# Fitting a minibinder to a helix on a Nocardia S30EA domain protein

The surface this binder covers is a short, largely nonpolar helix with acidic side chains near one end, flanked by an arginine and some hydrophobic loops. It belongs to a sigma 54 modulation/S30EA ribosomal C-terminal domain-containing protein from Nocardia. The binder has 67 residues and meets it with two helices. All structures and binding changes here are computed predictions, not measurements.

Target sequence: MTGPRPITRRKFRELRRGGLTAAVGVLDAMDYDAHLYIDGETGEDATVYRAGPIGVHLARQHRVDPPRTPNALPLTMNPDPAPVLTDSEAAERLCRDGLPFVFFTDPGDARGRLLYRRYDGDLTLVTPSASGRVAGSDGASGE

Starting binder: MSKEDKELEKLLEEYAELLKEYLKYTALGKIFYKNPPDIIFPEDIEKLKKRLKELKKKIKELIEKLQ

This is the structural model for those sequences.
């Protein structure tokens, strides 16, 4: 096979907002390699993923300082903000470098995306979806 | 939050706390967590493993239902 594999699946998920403890719980309980969520402390998109036998890494779009809330597992911060990439650039990087996943910022909507390789070799892209029907519908009183 | 979302959050918090307690009994966890339990009984470790397995199953089922 030459060139990067295509993105064959696109998942749109309303991300859960929460602390690192809950995100680590999802990562471990679901046996995910990486889990995309909204960081409850900073409000940005983030990915928690496994690091070594018992630890996890945390990557955020912007902030690189450790969270204030203790974590159940040893934590290492990814020192780099999520790179700004198109979906095609993320797929190229994943395939070229043999990565299991890529967490990146989409230039169009500035949200975090998670591209990962399935066990069958196909690529799946997780994109945050917009949340529903909130108070913004009333137009805010300070107008 | 839905009723299911509140239940999931509760299960995840319990899971994470029990996972932390379980790791205190492992060799690598003893290195990381400086204050391991003074006395370790095999029954206590197995009880934690059993409860973690039960919570893992419930969490997986609930997440799959909510997807």
């Amino acid at each position: 096979m030459t060139g990067p594999r295509p993105i064959t699946r696109r998942k749109f998920r309303e991300l859960r907002r929460g602390g690192l403890t809950a995100a680590v719980g999802v990562l471990d309980a679901m046996d995910y390699d990486a889990h995309l969520y909204i960081d409850g402390e900073t409000g940005e998109d983030a990915t928690v993923y496994r690091a070594g036998p018992i630890g996890v890494h945390l990557a955020r779009q912007h902030r690189v300082d450790p969270p204030r809330t203790p974590n159940a597992l040893p934590l290492t911060m990814n020192p780099d903000p999520a790179p700004v990439l198109t979906d095609s650039e993320a797929a190229e990087r994943l395939c070229r470098d043999g990565l299991p996943f890529v967490f990146f910022t989409d230039p169009g909507d500035a949200r975090g995306r998670l591209l990962y390789r399935r066990y069958d070799g196909d690529l799946t892209l997780v994109t945050p979806s917009a949340s529903g029907r909130v108070a913004g519908s009333d137009g805010a009183s300070g107008e | 939050m839905s009723k299911e979302d509140k239940e999931l959050e509760k299960l995840l918090e319990e899971y994470a706390e029990l996972l932390k307690e379980y790791l205190k009994y492992t060799a690598l966890g003893k290195i990381f967590y400086k204050n391991p339990p003074d006395i370790i009984f095999p029954e206590d470790i197995e009880k934690l493993k059993k409860r973690l397995k039960e919570l893992k199953k419930k969490i997986k089922e609930l997440i799959e239902k909510l997807q």

At the start, binder helix 1 lays L12, Y15 and L19 along the target helix. Its D5 and L8 meet target R16, and its far end reaches the target loops around I54 and A72. Helix 2 brings K56, I59, K60 and I63 against target V26, A29, M30 and D31. Every change is to the binder, and each trial is built on and compared with the running best.

## The target helix and its flanks

Trial 1 is L23F+L28A+I59F, and the predicted interaction with the target suffers badly. Beforehand, L23 rests on target I54 and L73, L28 on target P53 and I54, and I59 on target A29. The variant cannot be placed reliably, so there are no new contacts to read. The phenylalanines may be too bulky, or alanine too short to cover the loop, but these effects cannot be separated.

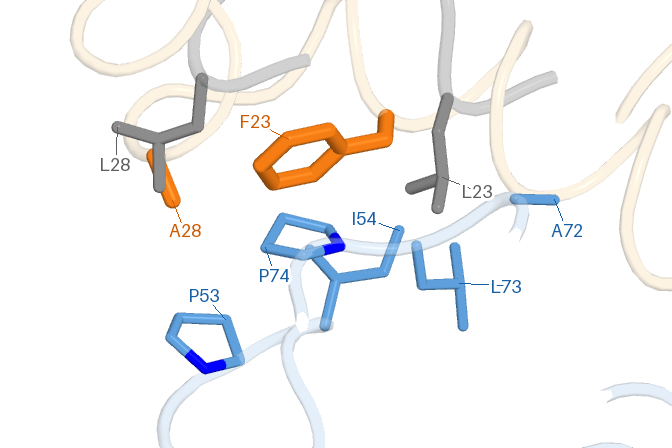
L23F and L28A near target P53, I54 and L73, with old side chains gray, new ones orange and target residues blue. The close-ups each come from a single predicted structure, whose polar contacts are dashed; the text goes by what most predictions agree on, which may be fewer bonds.

Trial 2, E13H+I40T, is predicted to be favorable for binding. E13 has no lasting contact, whereas H13 lies against target T21. Position 40, in a binder loop, makes no steady contact in either form. Elsewhere, K60 gains a salt bridge to target D31. A ring covering the start of the target helix is a plausible source of the gain, though neither change is tested alone. Both are carried forward.

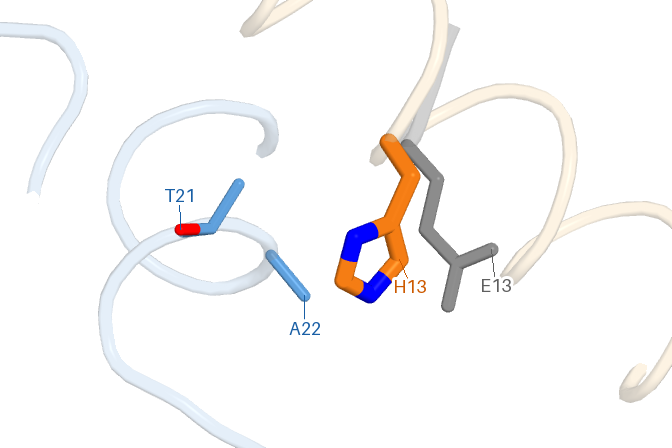
E13H beside target T21 and A22.

In trial 3, following E9R+Y15L+K60P, modelled binding is greatly reduced. R9 hydrogen bonds to the backbone of target R17 but brings a positive charge close to target R16. L15 touches target G25 and A29, yet loses the tyrosine's packing and hydrogen bond with target D28. P60 gives up the salt bridge to target D31 and probably strains helix 2, while K56 switches from target D31 to D28. Any of the three changes could do the damage.

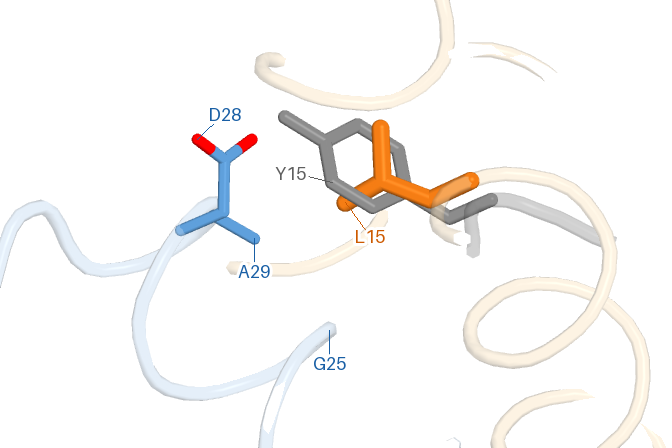
Y15L with target G25, D28 and A29.

With H13Y+I63V, trial 4, the expected affinity stays about where it was. Y13 keeps the contact with target T21 and adds target A22, while the shorter V63 keeps target M30 but no longer reaches V26. A gain may offset a loss, or both may be minor. The running best keeps H13 and I63.

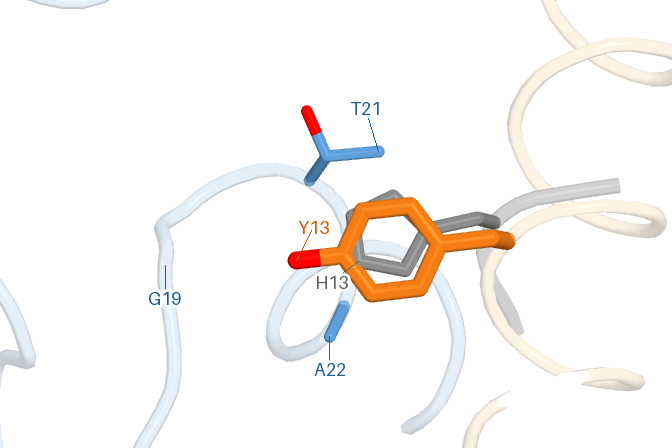
H13Y near target G19, T21 and A22.

Trial 5 brings D5N+L8R+K56N, and the modelled complex weakens sharply, with no dependable placement of the binder. In the running best, D5 pairs with target R16, L8 leans on that same arginine, and K56 pairs with target D31. The asparagines remove both charges, and R8 would put like charges side by side. Poorer charge matching at both ends of the site is a reasonable inference.

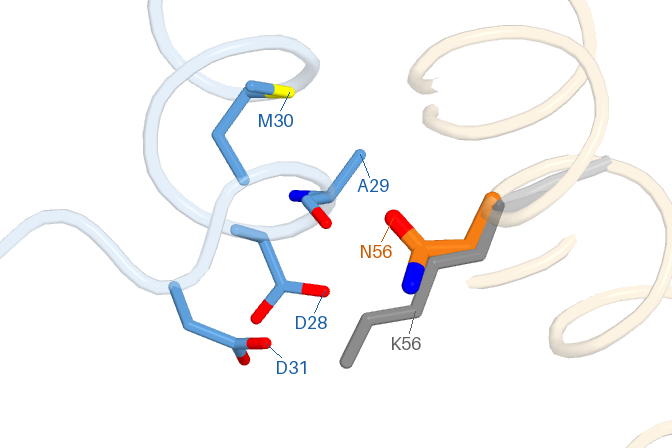
K56N, with the variant laid onto the earlier design's pose, near target D28, A29, M30 and D31.

With D5Y+L12M+L28W in place for trial 6, the binder is predicted to fall far short of the running best. No trustworthy pose emerges. The original residues supply the salt bridge to target R16, a leucine seated on target A22, G25 and V26, and a contact with target P53. Flexible methionine may fill that shallow seat less well and tryptophan may crowd the loop, but neither idea is tested separately.

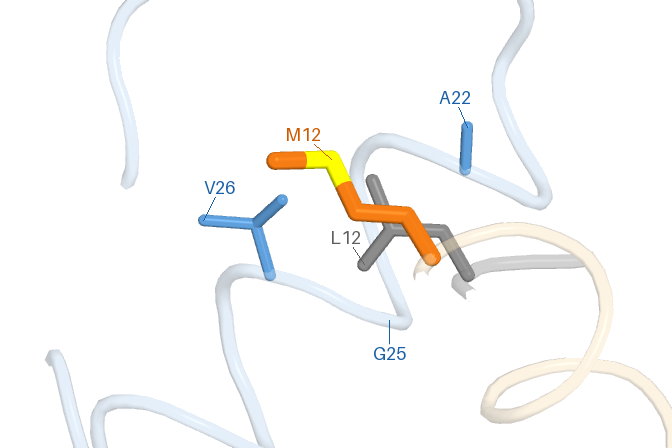
L12M over target A22, G25 and V26.

## Helix 2 and the acidic edge

Trial 7 is E61A alone, and the computed interaction is essentially unaffected. Neither glutamate nor alanine holds a contact with the target, and both suit a helix, which probably explains the tolerance. E61 stays.

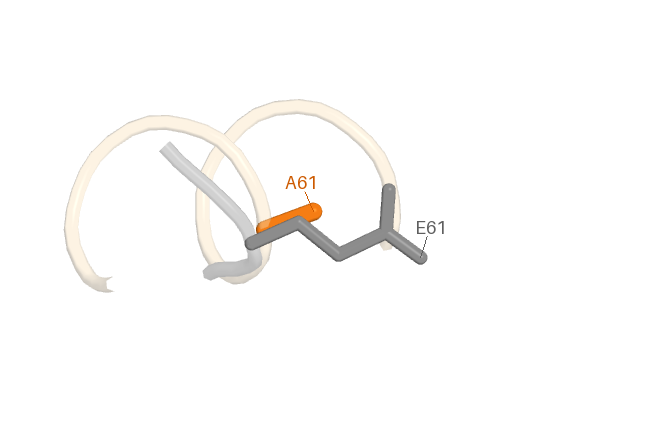
E61A, with no target residue close enough to be drawn.

Trial 8, K60R, has no appreciable effect on predicted binding. Like lysine, arginine lies against target M30 and forms a salt bridge with target D31. It adds a hydrogen bond to the backbone of target A29, to no evident benefit. A long nonpolar stem with a positive tip seems to be what serves here, and K60 is retained.

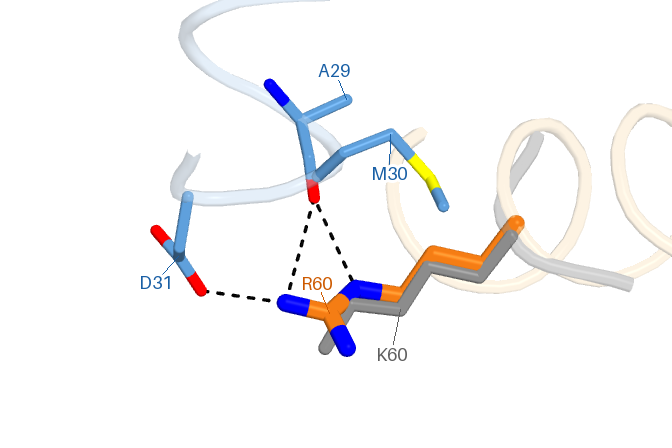
K60R beside target A29, M30 and D31.

Following L8E+K20I+I63F in trial 9, predicted binding is reduced. Locally the changes look reasonable: E8 forms a salt bridge with target R16, I20 reaches target L73 as well as A72, and F63 still covers target V26 and M30. However, L12 loses target G25 and L19 loses target L73. The new side chains may ease helix 1 out of its seat, though the contacts do not identify which is responsible.

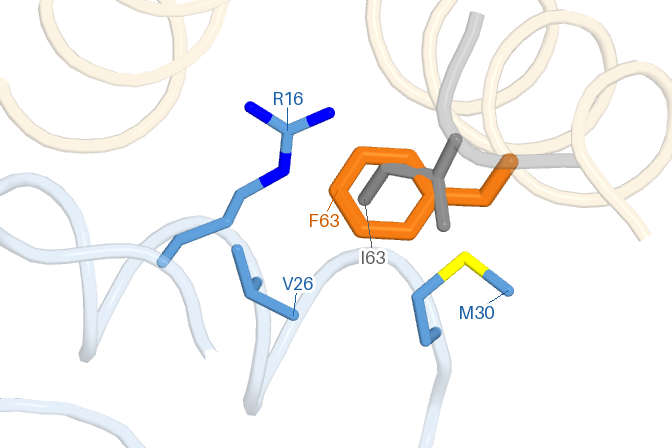
I63F with target R16, V26 and M30.

## The target loops and the rim of the site

With L28P+L66I, trial 10, the computed affinity falls steeply. L28 rests on target P53, whereas P28 has no stable contact. Position 66 only grazes target R16 before and after. Proline is the likelier cause, since it both drops the loop contact and removes a backbone hydrogen bond donor within helix 1.

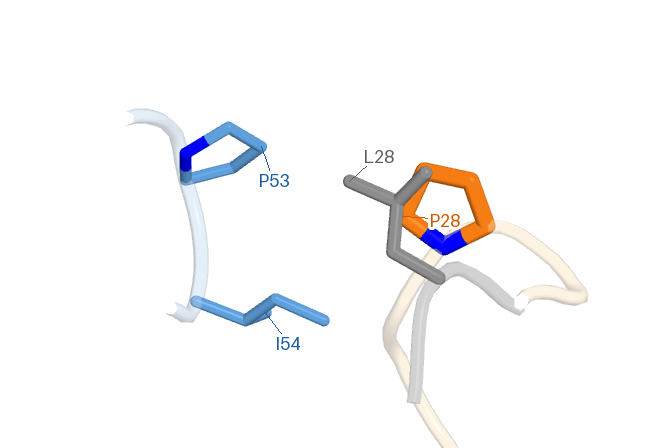
L28P near target P53 and I54.

Trial 11 makes Y33Q+K56A+L66I, and the modelled complex holds about as well as before. Positions 33 and 66 lose only glancing contacts, and A56 still touches target A29 but cannot pair with target D31. The pose shifts, taking H13 off target T21 and costing Y15 and L19 some packing on the target helix. The variant is not kept, but it suggests that the K56 salt bridge is dispensable here and that L66I was not the main problem in trial 10.

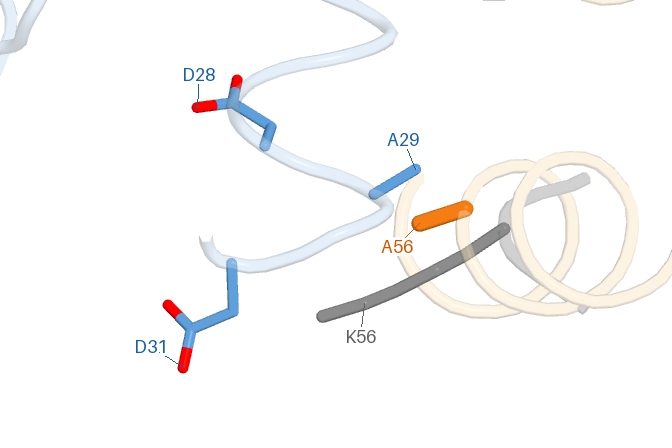
K56A beside target D28, A29 and D31.

With D5E+G29K+F32Y in place for trial 12, the binder roughly matches the running best in predicted binding. E5 loses the salt bridge to target R16, K29 loses a faint touch on target I54, and the binder's new Y32 leaves target I54 and P74. L19 also slips off target L73, while binder A27 picks up target I54. Either these rim contacts are worth little or the new one compensates. Nothing is carried forward.

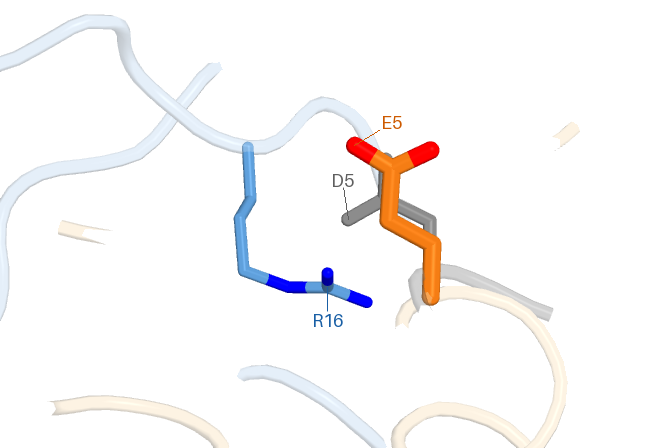
D5E and target R16.

Trial 13 is K20A, and the predicted interaction benefits. Lysine touches target A72, while alanine sits against both A72 and L73 of the target, and L19 gives up its own contact with that leucine. Removing a long, charged side chain may let this nonpolar loop settle more comfortably, and alanine also favors a helix. I20 reached the same residues in trial 9, but its bulk or its companion changes may have cancelled any benefit. K20A joins the running best.

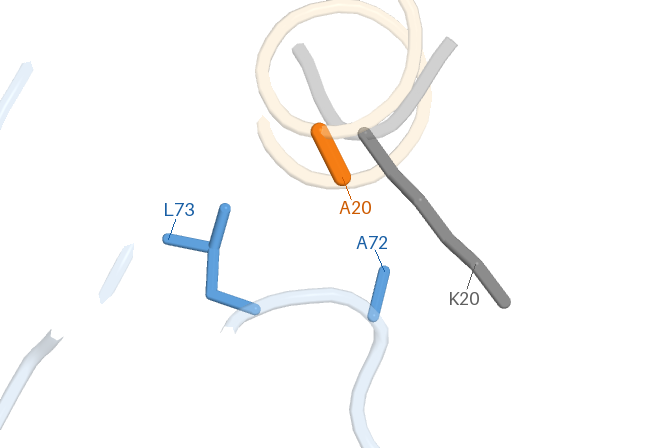
K20A beside target A72 and L73.

## Along the target helix from its acidic end

Trial 14, F32D+K56F+K60E, is strongly unfavorable in the prediction, and the binder finds no well-defined position. F32 had been lying on target I54, and both lysines had been paired with target D31. The variant removes both positive charges and puts an acid next to that aspartate, with another beside the hydrophobic loop. Since trial 11 tolerated losing the K56 charge, the reversal at 60 is a natural suspect, though D32 or the bulk of F56 could contribute.

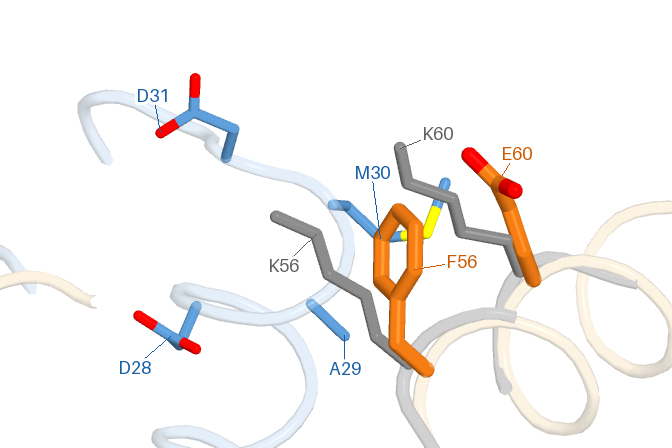
K56F and K60E near target D28, A29, M30 and D31.

Following E64Q in trial 15, computed binding is practically unaltered. Neither side chain engages the target steadily, so this charge, like that at 61, appears to matter little. The running best keeps E64.

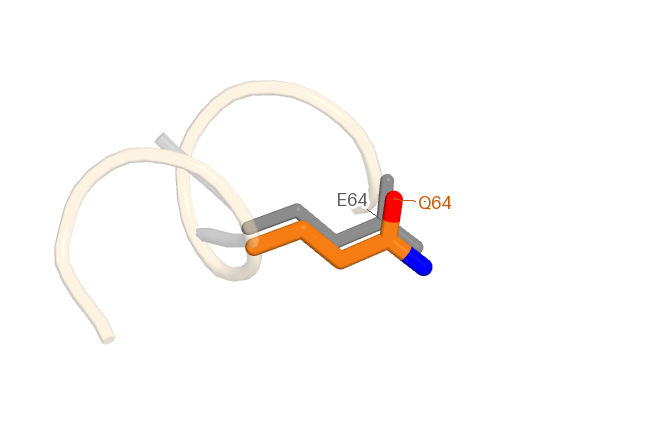
E64Q, with no target residue near enough to show.

With L12D+K65E, trial 16, the expected affinity drops by a wide margin. L12 spans target A22, G25 and V26, whereas D12 keeps the alanine and valine but loses the glycine. Position 65 has no steady contact either way. The likely cost is burying a carboxylate against a nonpolar surface with no charged partner, although an effect of K65E is not excluded.

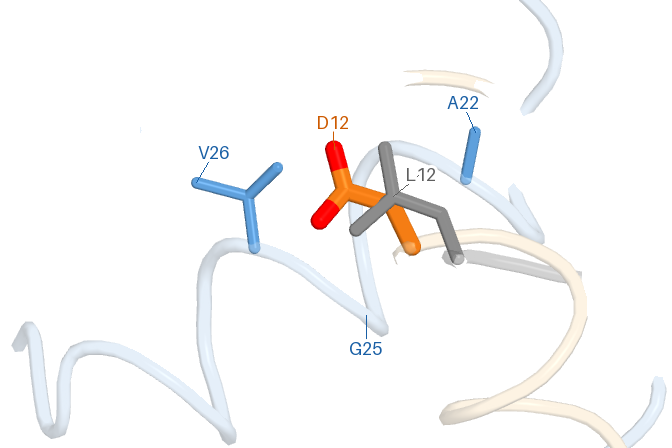
L12D over target A22, G25 and V26.

Trial 17 combines A16V+L23I+F32Y, and the modelled complex strengthens. Binder A16 touches target T21, and V16 extends that contact to target V24. I23 keeps the leucine's hold on target I54, while the binder's Y32 lets go of it. Y15 comes off target G25 and A20 off target L73. Better filling by valine is the most plausible gain, particularly as F32Y was part of a neutral set in trial 12, but no variant isolates it. All three changes are kept.

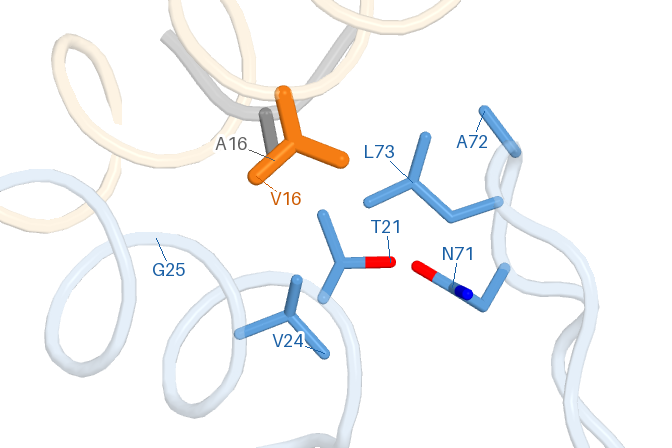
A16V with target T21, V24, G25 and the loop from N71 to L73.

## The whole interface

The best design is that of trial 17, which carries E13H+A16V+K20A+L23I+F32Y+I40T. It is predicted to bind far better than the start, and its interface is modelled with confidence.

Final binder: MSKEDKELEKLLHEYVELLAEYIKYTALGKIYYKNPPDITFPEDIEKLKKRLKELKKKIKELIEKLQ

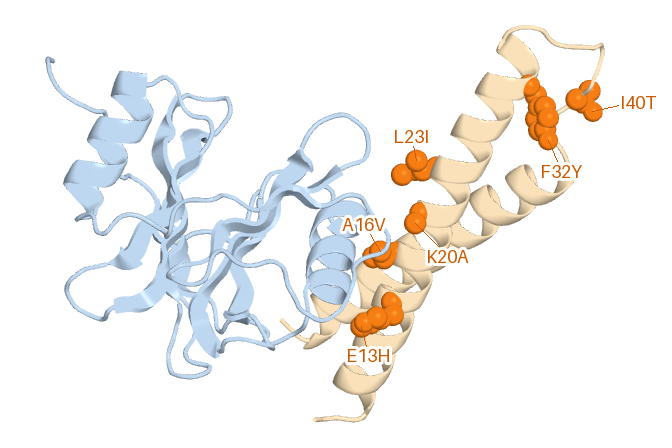
The final complex, with the target pale blue, the binder pale orange and side chains that differ from the start as orange spheres.

The predictions favor a largely nonpolar stripe on helix 1 laid along the target helix. That means leucine at 12 over target A22, G25 and V26, a ring at 13 and valine at 16 by target T21, and tyrosine at 15 hydrogen bonding to target D28, with L19 alongside. Toward the target loops, they favor alanine at 20, the only improvement shown by a single change, and aliphatic side chains at 23 and 28. On helix 2, they favor isoleucines at 59 and 63 against target V26, A29 and M30, and lysine or arginine at 60 facing target D31. The salt bridges from binder positions 5 and 56 look optional, and 61 and 64 tolerate losing their charge.

The warnings are less certain because they come from combined changes. The predictions argue against an acid at 12 or 60, positive charges near target R16, proline within either helix, and large aromatics in place of the aliphatic residues at 23, 28, 59 and 63.